Student: Which surface of the target, protein-L-isoaspartate O-methyltransferase, does this nanobody cover?

Target: MTDFAARRTMMVDTQVRPSDVTKFPIIEAMLAVPRESFVPGARREAAYAGDNLDIGGRVLLEPRTLAKMLDALDIQPHDLVLDIGCGLGYSSAVIARMAEAVVALEDDADRAAQAEARLAQEGVDTVAMVVGPLAGGAAKHGPYDVIVVEGAAEELPEAIAAQLSEGGRIGCLFAQGALGLCRIGRKAGGRISWRTAFHASAPVLPGFERPRGFTL

Starting nanobody: QVQLQESGGGLVQPGGSLTLSCAASGYYFKLYVMGWFRQAPGKENEGVAAIRPASGYTTYADSVKGRFTISRDNAKDTVYLRMNSLKPEDTAIYYCASRPLSRRGSDEYDYWGQGTQVTVSS

The predicted pose of the binder on its target:
Amino acid sequence: MTDFAARRTMMVDTQVRPSDVTKFPIIEAMLAVPRESFVPGARREAAYAGDNLDIGGRVLLEPRTLAKMLDALDIQPHDLVLDIGCGLGYSSAVIARMAEAVVALEDDADRAAQAEARLAQEGVDTVAMVVGPLAGGAAKHGPYDVIVVEGAAEELPEAIAAQLSEGGRIGCLFAQGALGLCRIGRKAGGRISWRTAFHASAPVLPGFERPRGFTL
Amino acid sequence: QVQLQESGGGLVQPGGSLTLSCAASGYYFKLYVMGWFRQAPGKENEGVAAIRPASGYTTYADSVKGRFTISRDNAKDTVYLRMNSLKPEDTAIYYCASRPLSRRGSDEYDYWGQGTQVTVSS
Repeated sequence: MTDFAARRTMMVDTQVRPSDVTKFPIIEAMLAVPRESFVPGARREAAYAGDNLDIGGRVLLEPRTLAKMLDALDIQPHDLVLDIGCGLGYSSAVIARMAEAVVALEDDADRAAQAEARLAQEGVDTVAMVVGPLAGGAAKHGPYDVIVVEGAAEELPEAIAAQLSEGGRIGCLFAQGALGLCRIGRKAGGRISWRTAFHASAPVLPGFERPRGFTL
Repeated sequence: QVQLQESGGGLVQPGGSLTLSCAASGYYFKLYVMGWFRQAPGKENEGVAAIRPASGYTTYADSVKGRFTISRDNAKDTVYLRMNSLKPEDTAIYYCASRPLSRRGSDEYDYWGQGTQVTVSS
């Protein structure tokens, strides 16, 4: 018999709390949100593993990476959050327990429809799903107090940077050789200043690649 | 195009109750603060109640606190105003309005309904 509730508690106790994630809203959200409900059925047994999880054309960040990024972003109850590459909606469900509303962006209409259905099934009603290129953000609903990038970038698209509010925070993994760095940006005076928060890696998101020069 | 349509107005005796509804279309309802406003004859438009997308966050004008309740159903894109203990001074055209969450520090509302008349006979 598989007890996902016990696995969820173990995920928090062994992966989240030991990673210096102590802010109660994050702990409470990750205990409340059933991660197994946001992965394909074939992947449910791996839902609570301490690894990035392939969920079909998108990677769900490992619990430690997501928790540490959200902790560093210092999400507030009145924040409007853009969740880029939300997959099947897990990260959006977690964020929605801490923020006013979430704009969740995916680039595949079927994945977005599945995410919306799963969020509704779990009673999450403050997430708005948007379908579009990940690198374009969701300018119509912005600017955003917080932007969460659910994967790596070689270069952050200018459109994403432009959609961050003054005083806003953005979390993004940056590909750096075999190791990745999670950096937290803060916009002040129209410019984003970055700091390295911790090491983590994930696949580069579509449209977040550095342009490859090639001239005939 | 955002559209808001009020309903539920009518004539009621003092002390009575009414529930107003406002159906929204053409936008992401979950990303908007919804409000009710009213305008009595010869008076300026005044805010009555507002509700943020997270259903625990409501505000009320002092004149209606304890008598009026705002609520929303994000699945049906509908906002409600339950009005109890109605008084003659509540007589007005009631308007539903919306503003995006991304607009902070301002109570400017972007989209307005046509209004519904509430008349409380004295």

Tutor: A patch of strands and loops, with Leu80, Val103, Ala128 and helical His141 near the acidic Glu100, Asp125 and Asp145. Numbering runs sequentially along each chain. All structures and binding effects here are computed, not measured. Swaps are in the binder, and carry forward only when they improve on the baseline, the best design so far.

Student: Would Lys30Ile, in CDR1, be preferred over the start?

Tutor: Yes, it is predicted to bind better and becomes the baseline. Lysine touches target Asp125 and hydrogen-bonds to the Val127 backbone. Isoleucine instead rests against Thr126, Val127 and Ala128, a largely nonpolar stretch that probably suits its branched hydrocarbon.

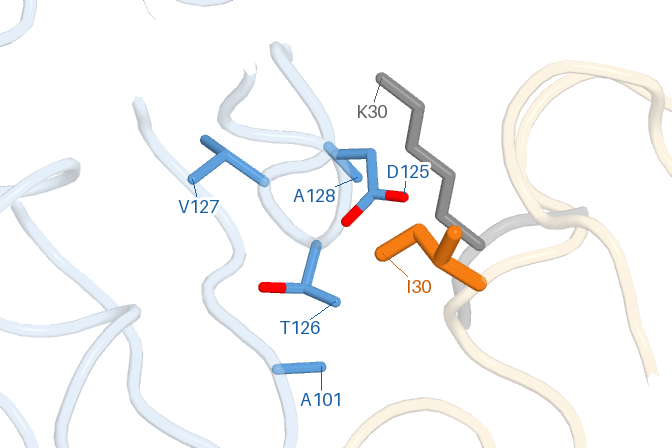
Lys30Ile near target Asp125 to Ala128, with the old side chain gray, the new orange and target residues blue. Only one of the repeated predictions is pictured each time, with dashes for its possible hydrogen bonds; a bond that most other predictions lack is treated as absent in the text.

Student: Is Ile30Tyr a poorer binder?

Tutor: Yes, far poorer in the prediction. Tyrosine meets the same three target residues and adds a hydrogen bond to the Val127 backbone, so contacts don't explain the loss. Its ring may be too bulky.

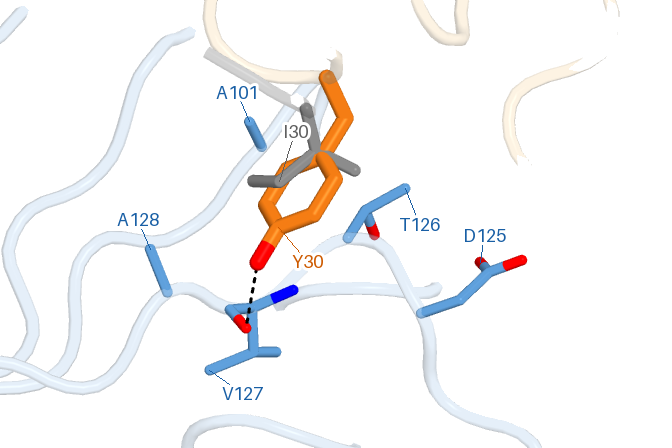
Ile30Tyr beside target Thr126, Val127 and Ala128.

Student: Could Leu101Asn, in CDR3, boost binding?

Tutor: No, predicted binding falls sharply. Leucine lies against target Leu80 and Glu100, while asparagine yields no reliable pose. A polar amide probably replaces that greasy contact badly.

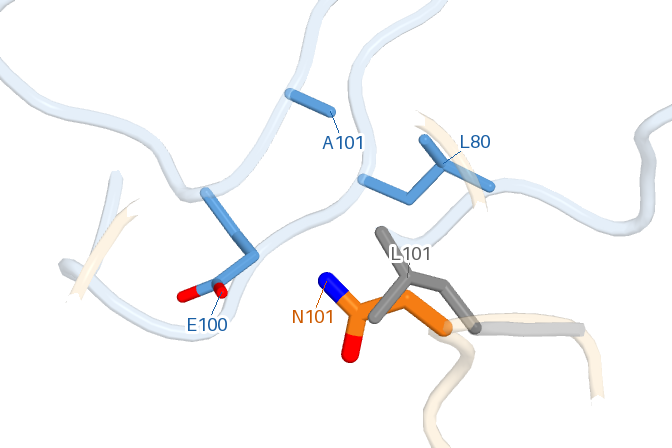
Leu101Asn near target Leu80 and Glu100.

Student: Would Tyr27Ser + Ile30Gly be preferred?

Tutor: No, the baseline is predicted to bind better. Neither residue at 27 holds a steady contact. Glycine gives up isoleucine's packing and only grazes target Ala101, the likelier cause.

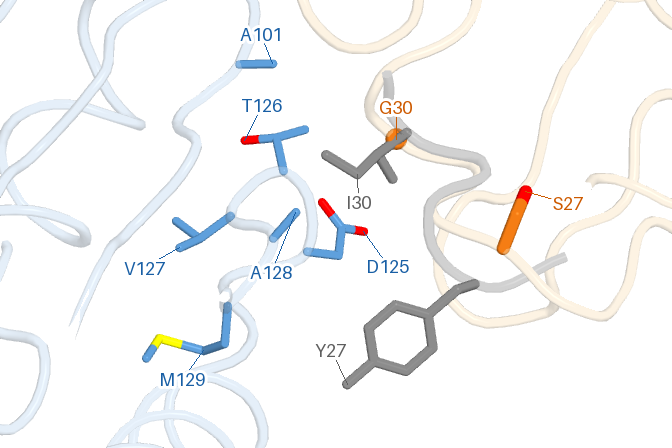
Tyr27Ser + Ile30Gly near target Ala101 and Thr126 to Ala128.

Student: Is Tyr28Ile + Pro53Leu + Ser106Thr poorer?

Tutor: No, it is a better binder in the model, and our new baseline. Ile28 keeps tyrosine's contacts with target Ala128 and His141, but loses Val130 and a hydrogen bond to the Met129 backbone. In CDR2, position 53 leaves target Glu100, and binder Ala54 loses its backbone bond there. Position 106 stays uninvolved. These losses don't explain the gain, and no single swap can claim it.

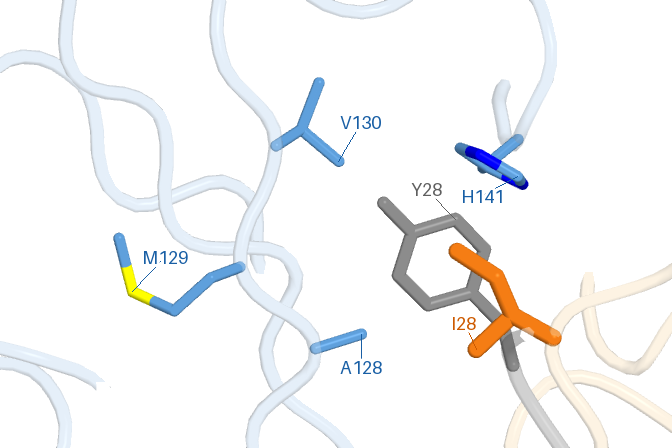
Tyr28Ile beside target Ala128, Met129, Val130 and His141.

Student: Could Ser55Leu, in CDR2, strengthen binding?

Tutor: No, predicted binding stays about level, so serine remains. Leucine still touches target Glu100 but cannot hydrogen-bond to it. New CDR3 contacts with target Pro143 and His78 may compensate.

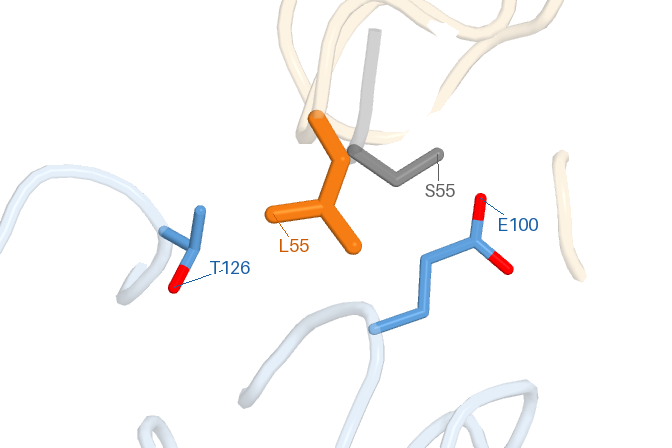
Ser55Leu near target Glu100 and Thr126.

Student: Would Ile30Gly + Leu101Phe beat the baseline?

Tutor: No, it is predicted to be much weaker, with no dependable pose. Glycine removes the side chain lying on target Thr126 and Val127, while phenylalanine may crowd the spot beside Glu100.

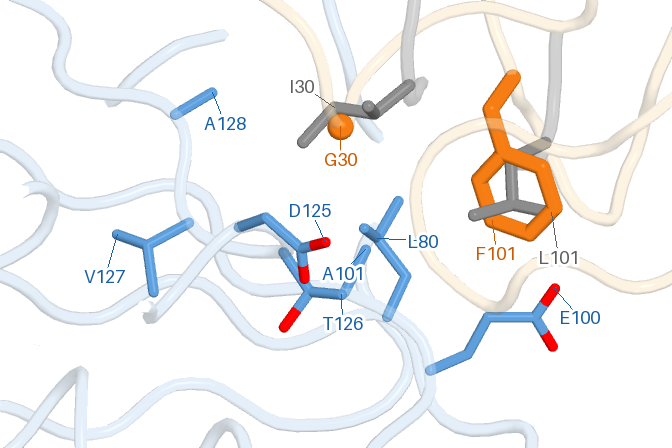
Ile30Gly + Leu101Phe near target Leu80, Glu100, Thr126 and Val127.

Student: Does Ile28Leu + Ile30Arg + Tyr109Trp bind less well?

Tutor: Yes, far less well, by prediction. Leu28 keeps target Ala128 and His141, and position 109 has no steady contact either way. Arg30 abandons Thr126 and Val127 for a hydrogen bond to the Asp125 backbone, possibly a poor trade.

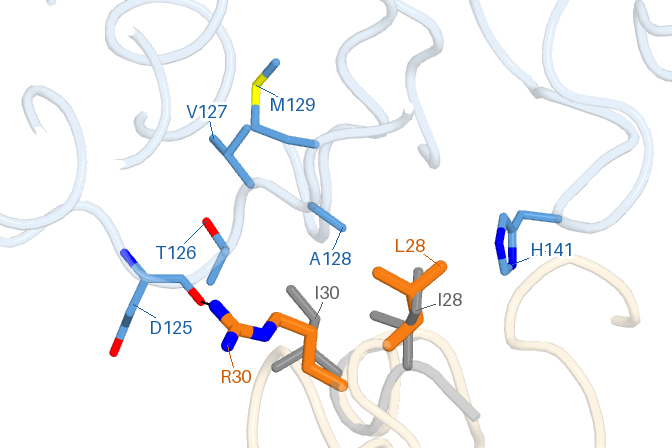
Ile28Leu + Ile30Arg near target Asp125 to Ala128 and His141.

Student: Could Ile30Asn + Ser55Ala + Ser102Phe boost binding?

Tutor: No, expected binding drops steeply and the pose is unresolved. Position 30 turns polar, and both serine hydroxyls go. Ser55 bonds to target Glu100, and CDR3's Ser102 to the Gly142 backbone, where a ring might not fit. The blame can't be divided.

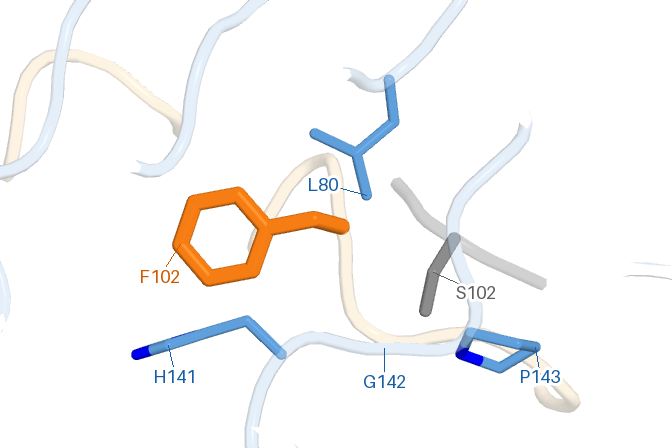
Ser102Phe near target His141, Gly142 and Pro143.

Student: Would Ile30Tyr + Leu31Val be favored?

Tutor: No, the model strongly favors the baseline. Tyr30 bonds to the target backbone at Val127 and Ala128. Shorter Val31 keeps target His141 but exchanges Val103 and Ala128 for Leu80. Tyrosine alone already fares badly, so valine's share is unclear.

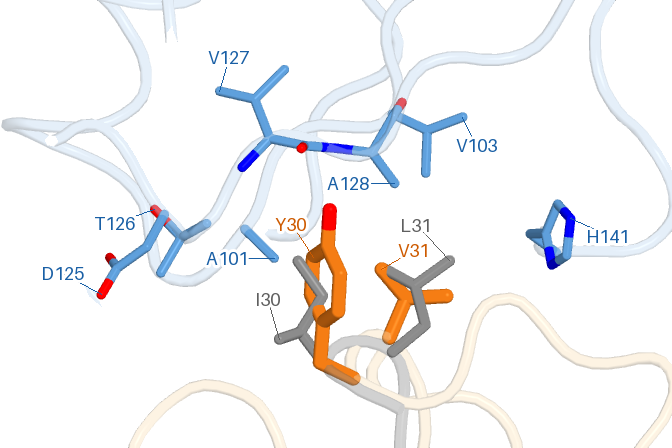
Ile30Tyr + Leu31Val near target Val103, Val127, Ala128 and His141.

Student: Is Ile28Phe + Ile30Lys + Thr106Asp a poorer binder?

Tutor: Yes, it is computed to be poorer. Phe28 keeps target Ala128 and His141, and position 106 stays uninvolved. Lys30 touches Ala128 and bonds to the Val127 backbone, but loses isoleucine's packing, plausibly undoing the first gain.

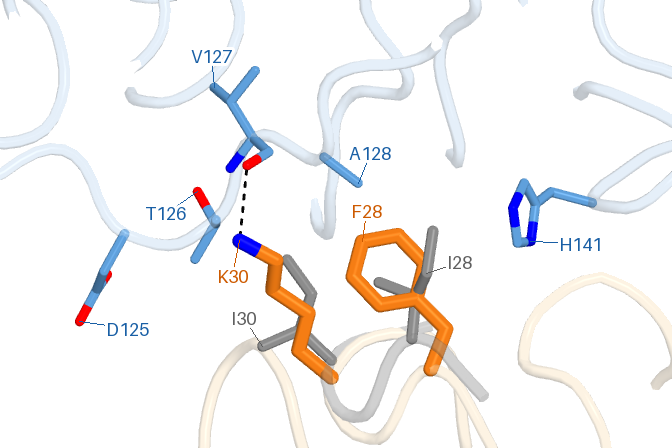
Ile28Phe + Ile30Lys near target Val127, Ala128 and His141.

Student: Could Ser55Gly + Leu101Met + Ser102Trp tighten binding?

Tutor: No, predicted binding is much weaker, without a trustworthy pose. Ser55 and Leu101 both touch target Glu100, and little Ser102 sits against Gly142. Lost hydrogen bonds or tryptophan's bulk could be responsible.

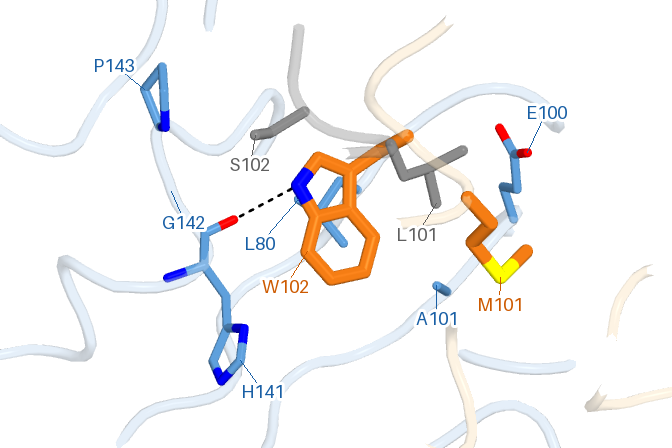
Leu101Met + Ser102Trp near target Glu100 and Gly142.

Student: Would Arg103Gln + Arg104Lys, in CDR3, be preferred?

Tutor: Yes, it is predicted to bind better and becomes the baseline. Lys104 preserves arginine's salt bridge to target Asp145, while position 103 has no steady partner before or after. The pair sheds a positive charge, but contacts don't reveal why it helps.

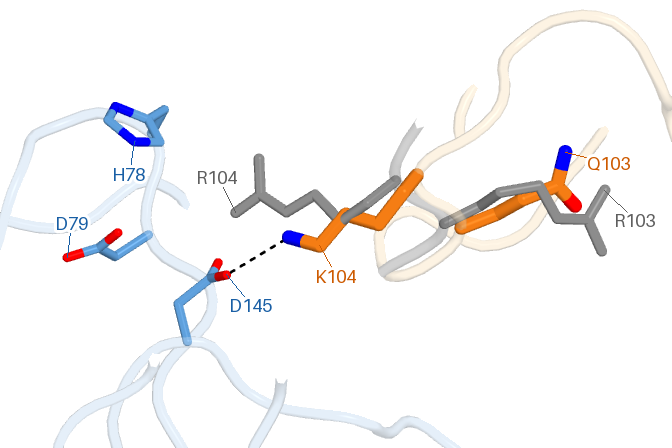
Arg103Gln + Arg104Lys near target His78, Asp79 and Asp145.

Student: Is Ile28Asn + Leu31Asp weaker?

Tutor: Yes, much weaker in the model. Asn28 keeps target Ala128 but loses His141. Asp31 hydrogen-bonds to His141 but leaves Val103 and Ala128. Polar groups probably suit this hydrophobic patch poorly.

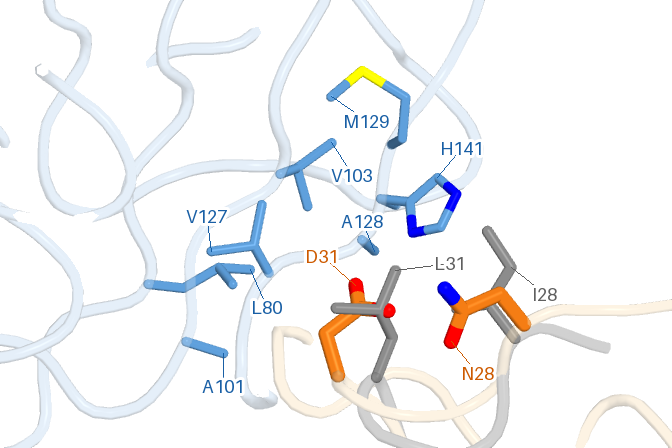
Ile28Asn + Leu31Asp near target Val103, Ala128 and His141.

Student: Could Ala54Ile + Ser55Asn boost binding?

Tutor: No, predicted binding falls a long way, and the binder sits differently. Both positions leave target Glu100. Ile54 lands on Ala101 and Thr126 to Ala128, and Asn55 bonds to the Asp125 backbone. The larger pair may not fit the original arrangement.

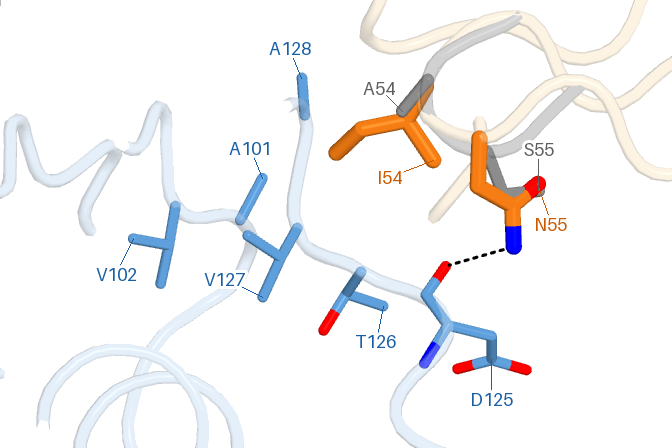
Ala54Ile + Ser55Asn near target Ala101 and Asp125 to Ala128, with the old binder laid onto the new pose.

Student: Would Leu31Thr be preferred?

Tutor: No, the baseline is expected to bind far better. Threonine trades target Val103, Ala128 and His141 for Leu80 alone, and binder Phe29 displaces Ile28 from its contacts. Leucine's nonpolar reach seems to hold CDR1 in place.

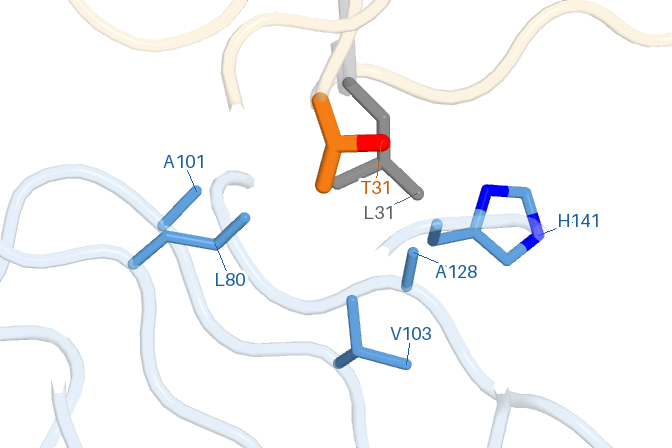
Leu31Thr near target Leu80, Val103, Ala128 and His141.

Student: Is Ile30Arg alone poorer?

Tutor: Yes, far poorer by prediction. It keeps target Thr126 and Val127 and adds a bond to the Val127 backbone, so lost contacts aren't the explanation. Holding a long, charged side chain here may be costly.

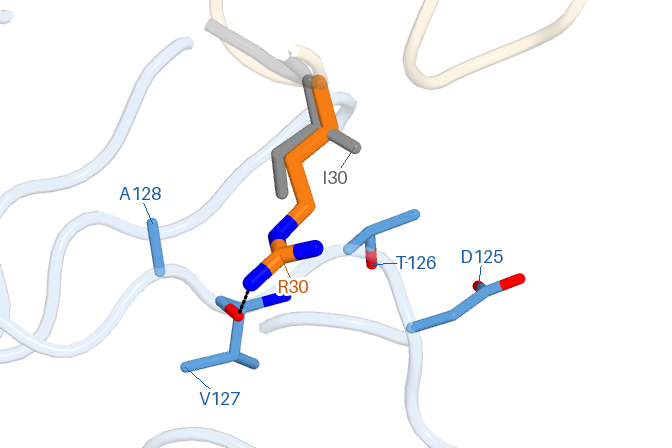
Ile30Arg beside target Thr126 and Val127.

Student: Could Ile30Arg + Leu53Phe + Thr58Ile improve binding?

Tutor: No, modelled binding drops sharply. Arg30 keeps target Thr126 and swaps packing against Val127 for bonds to the Asp125 and Val127 backbone. Positions 53 and 58 have no steady contacts either way, and don't rescue the arginine.

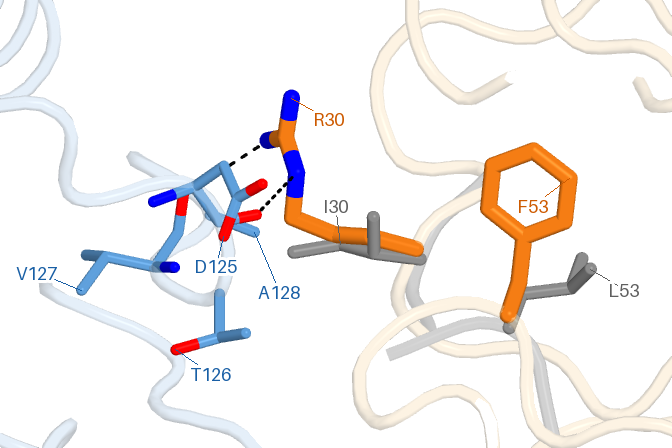
Ile30Arg + Leu53Phe near target Asp125 to Ala128.

Student: Which design comes out best?

Tutor: The one carrying Tyr28Ile + Lys30Ile + Pro53Leu + Arg103Gln + Arg104Lys + Ser106Thr, predicted to bind far better than the start, with a confidently modelled interface.

Final nanobody: QVQLQESGGGLVQPGGSLTLSCAASGYIFILYVMGWFRQAPGKENEGVAAIRLASGYTTYADSVKGRFTISRDNAKDTVYLRMNSLKPEDTAIYYCASRPLSQKGTDEYDYWGQGTQVTVSS

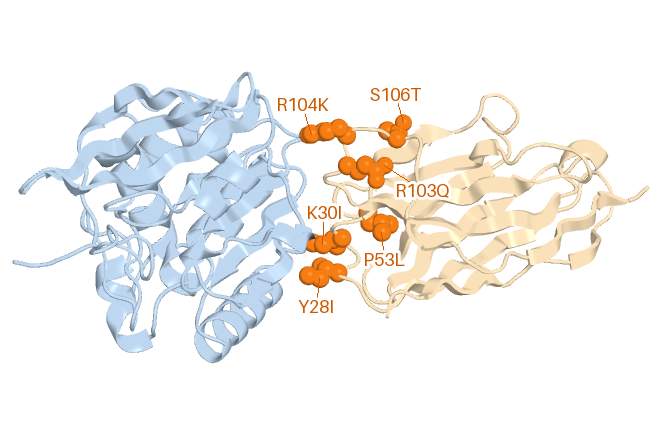
The final complex, target pale blue and binder pale orange, with side chains that differ from the start as orange spheres.

Student: So what does this target want?

Tutor: The predictions favor medium-sized aliphatic side chains in CDR1: Ile30 on target Thr126 and Val127, Leu31 on Val103, Ala128 and His141, and, less certainly, Ile28 on Ala128 and His141. Around target Glu100, they favor binder Leu101, a salt bridge from Arg52 and small Ala54, with serine or leucine at 55. Binder Ser102 bonds to the target backbone near Gly142, and a positive residue at 104 pairs with target Asp145.

They disfavor charged or aromatic residues and glycine at 30, even where hydrogen bonds are gained, and shorter, polar residues at 31 or 101. Large rings at 101 or 102 also look risky, though they appear only alongside other swaps.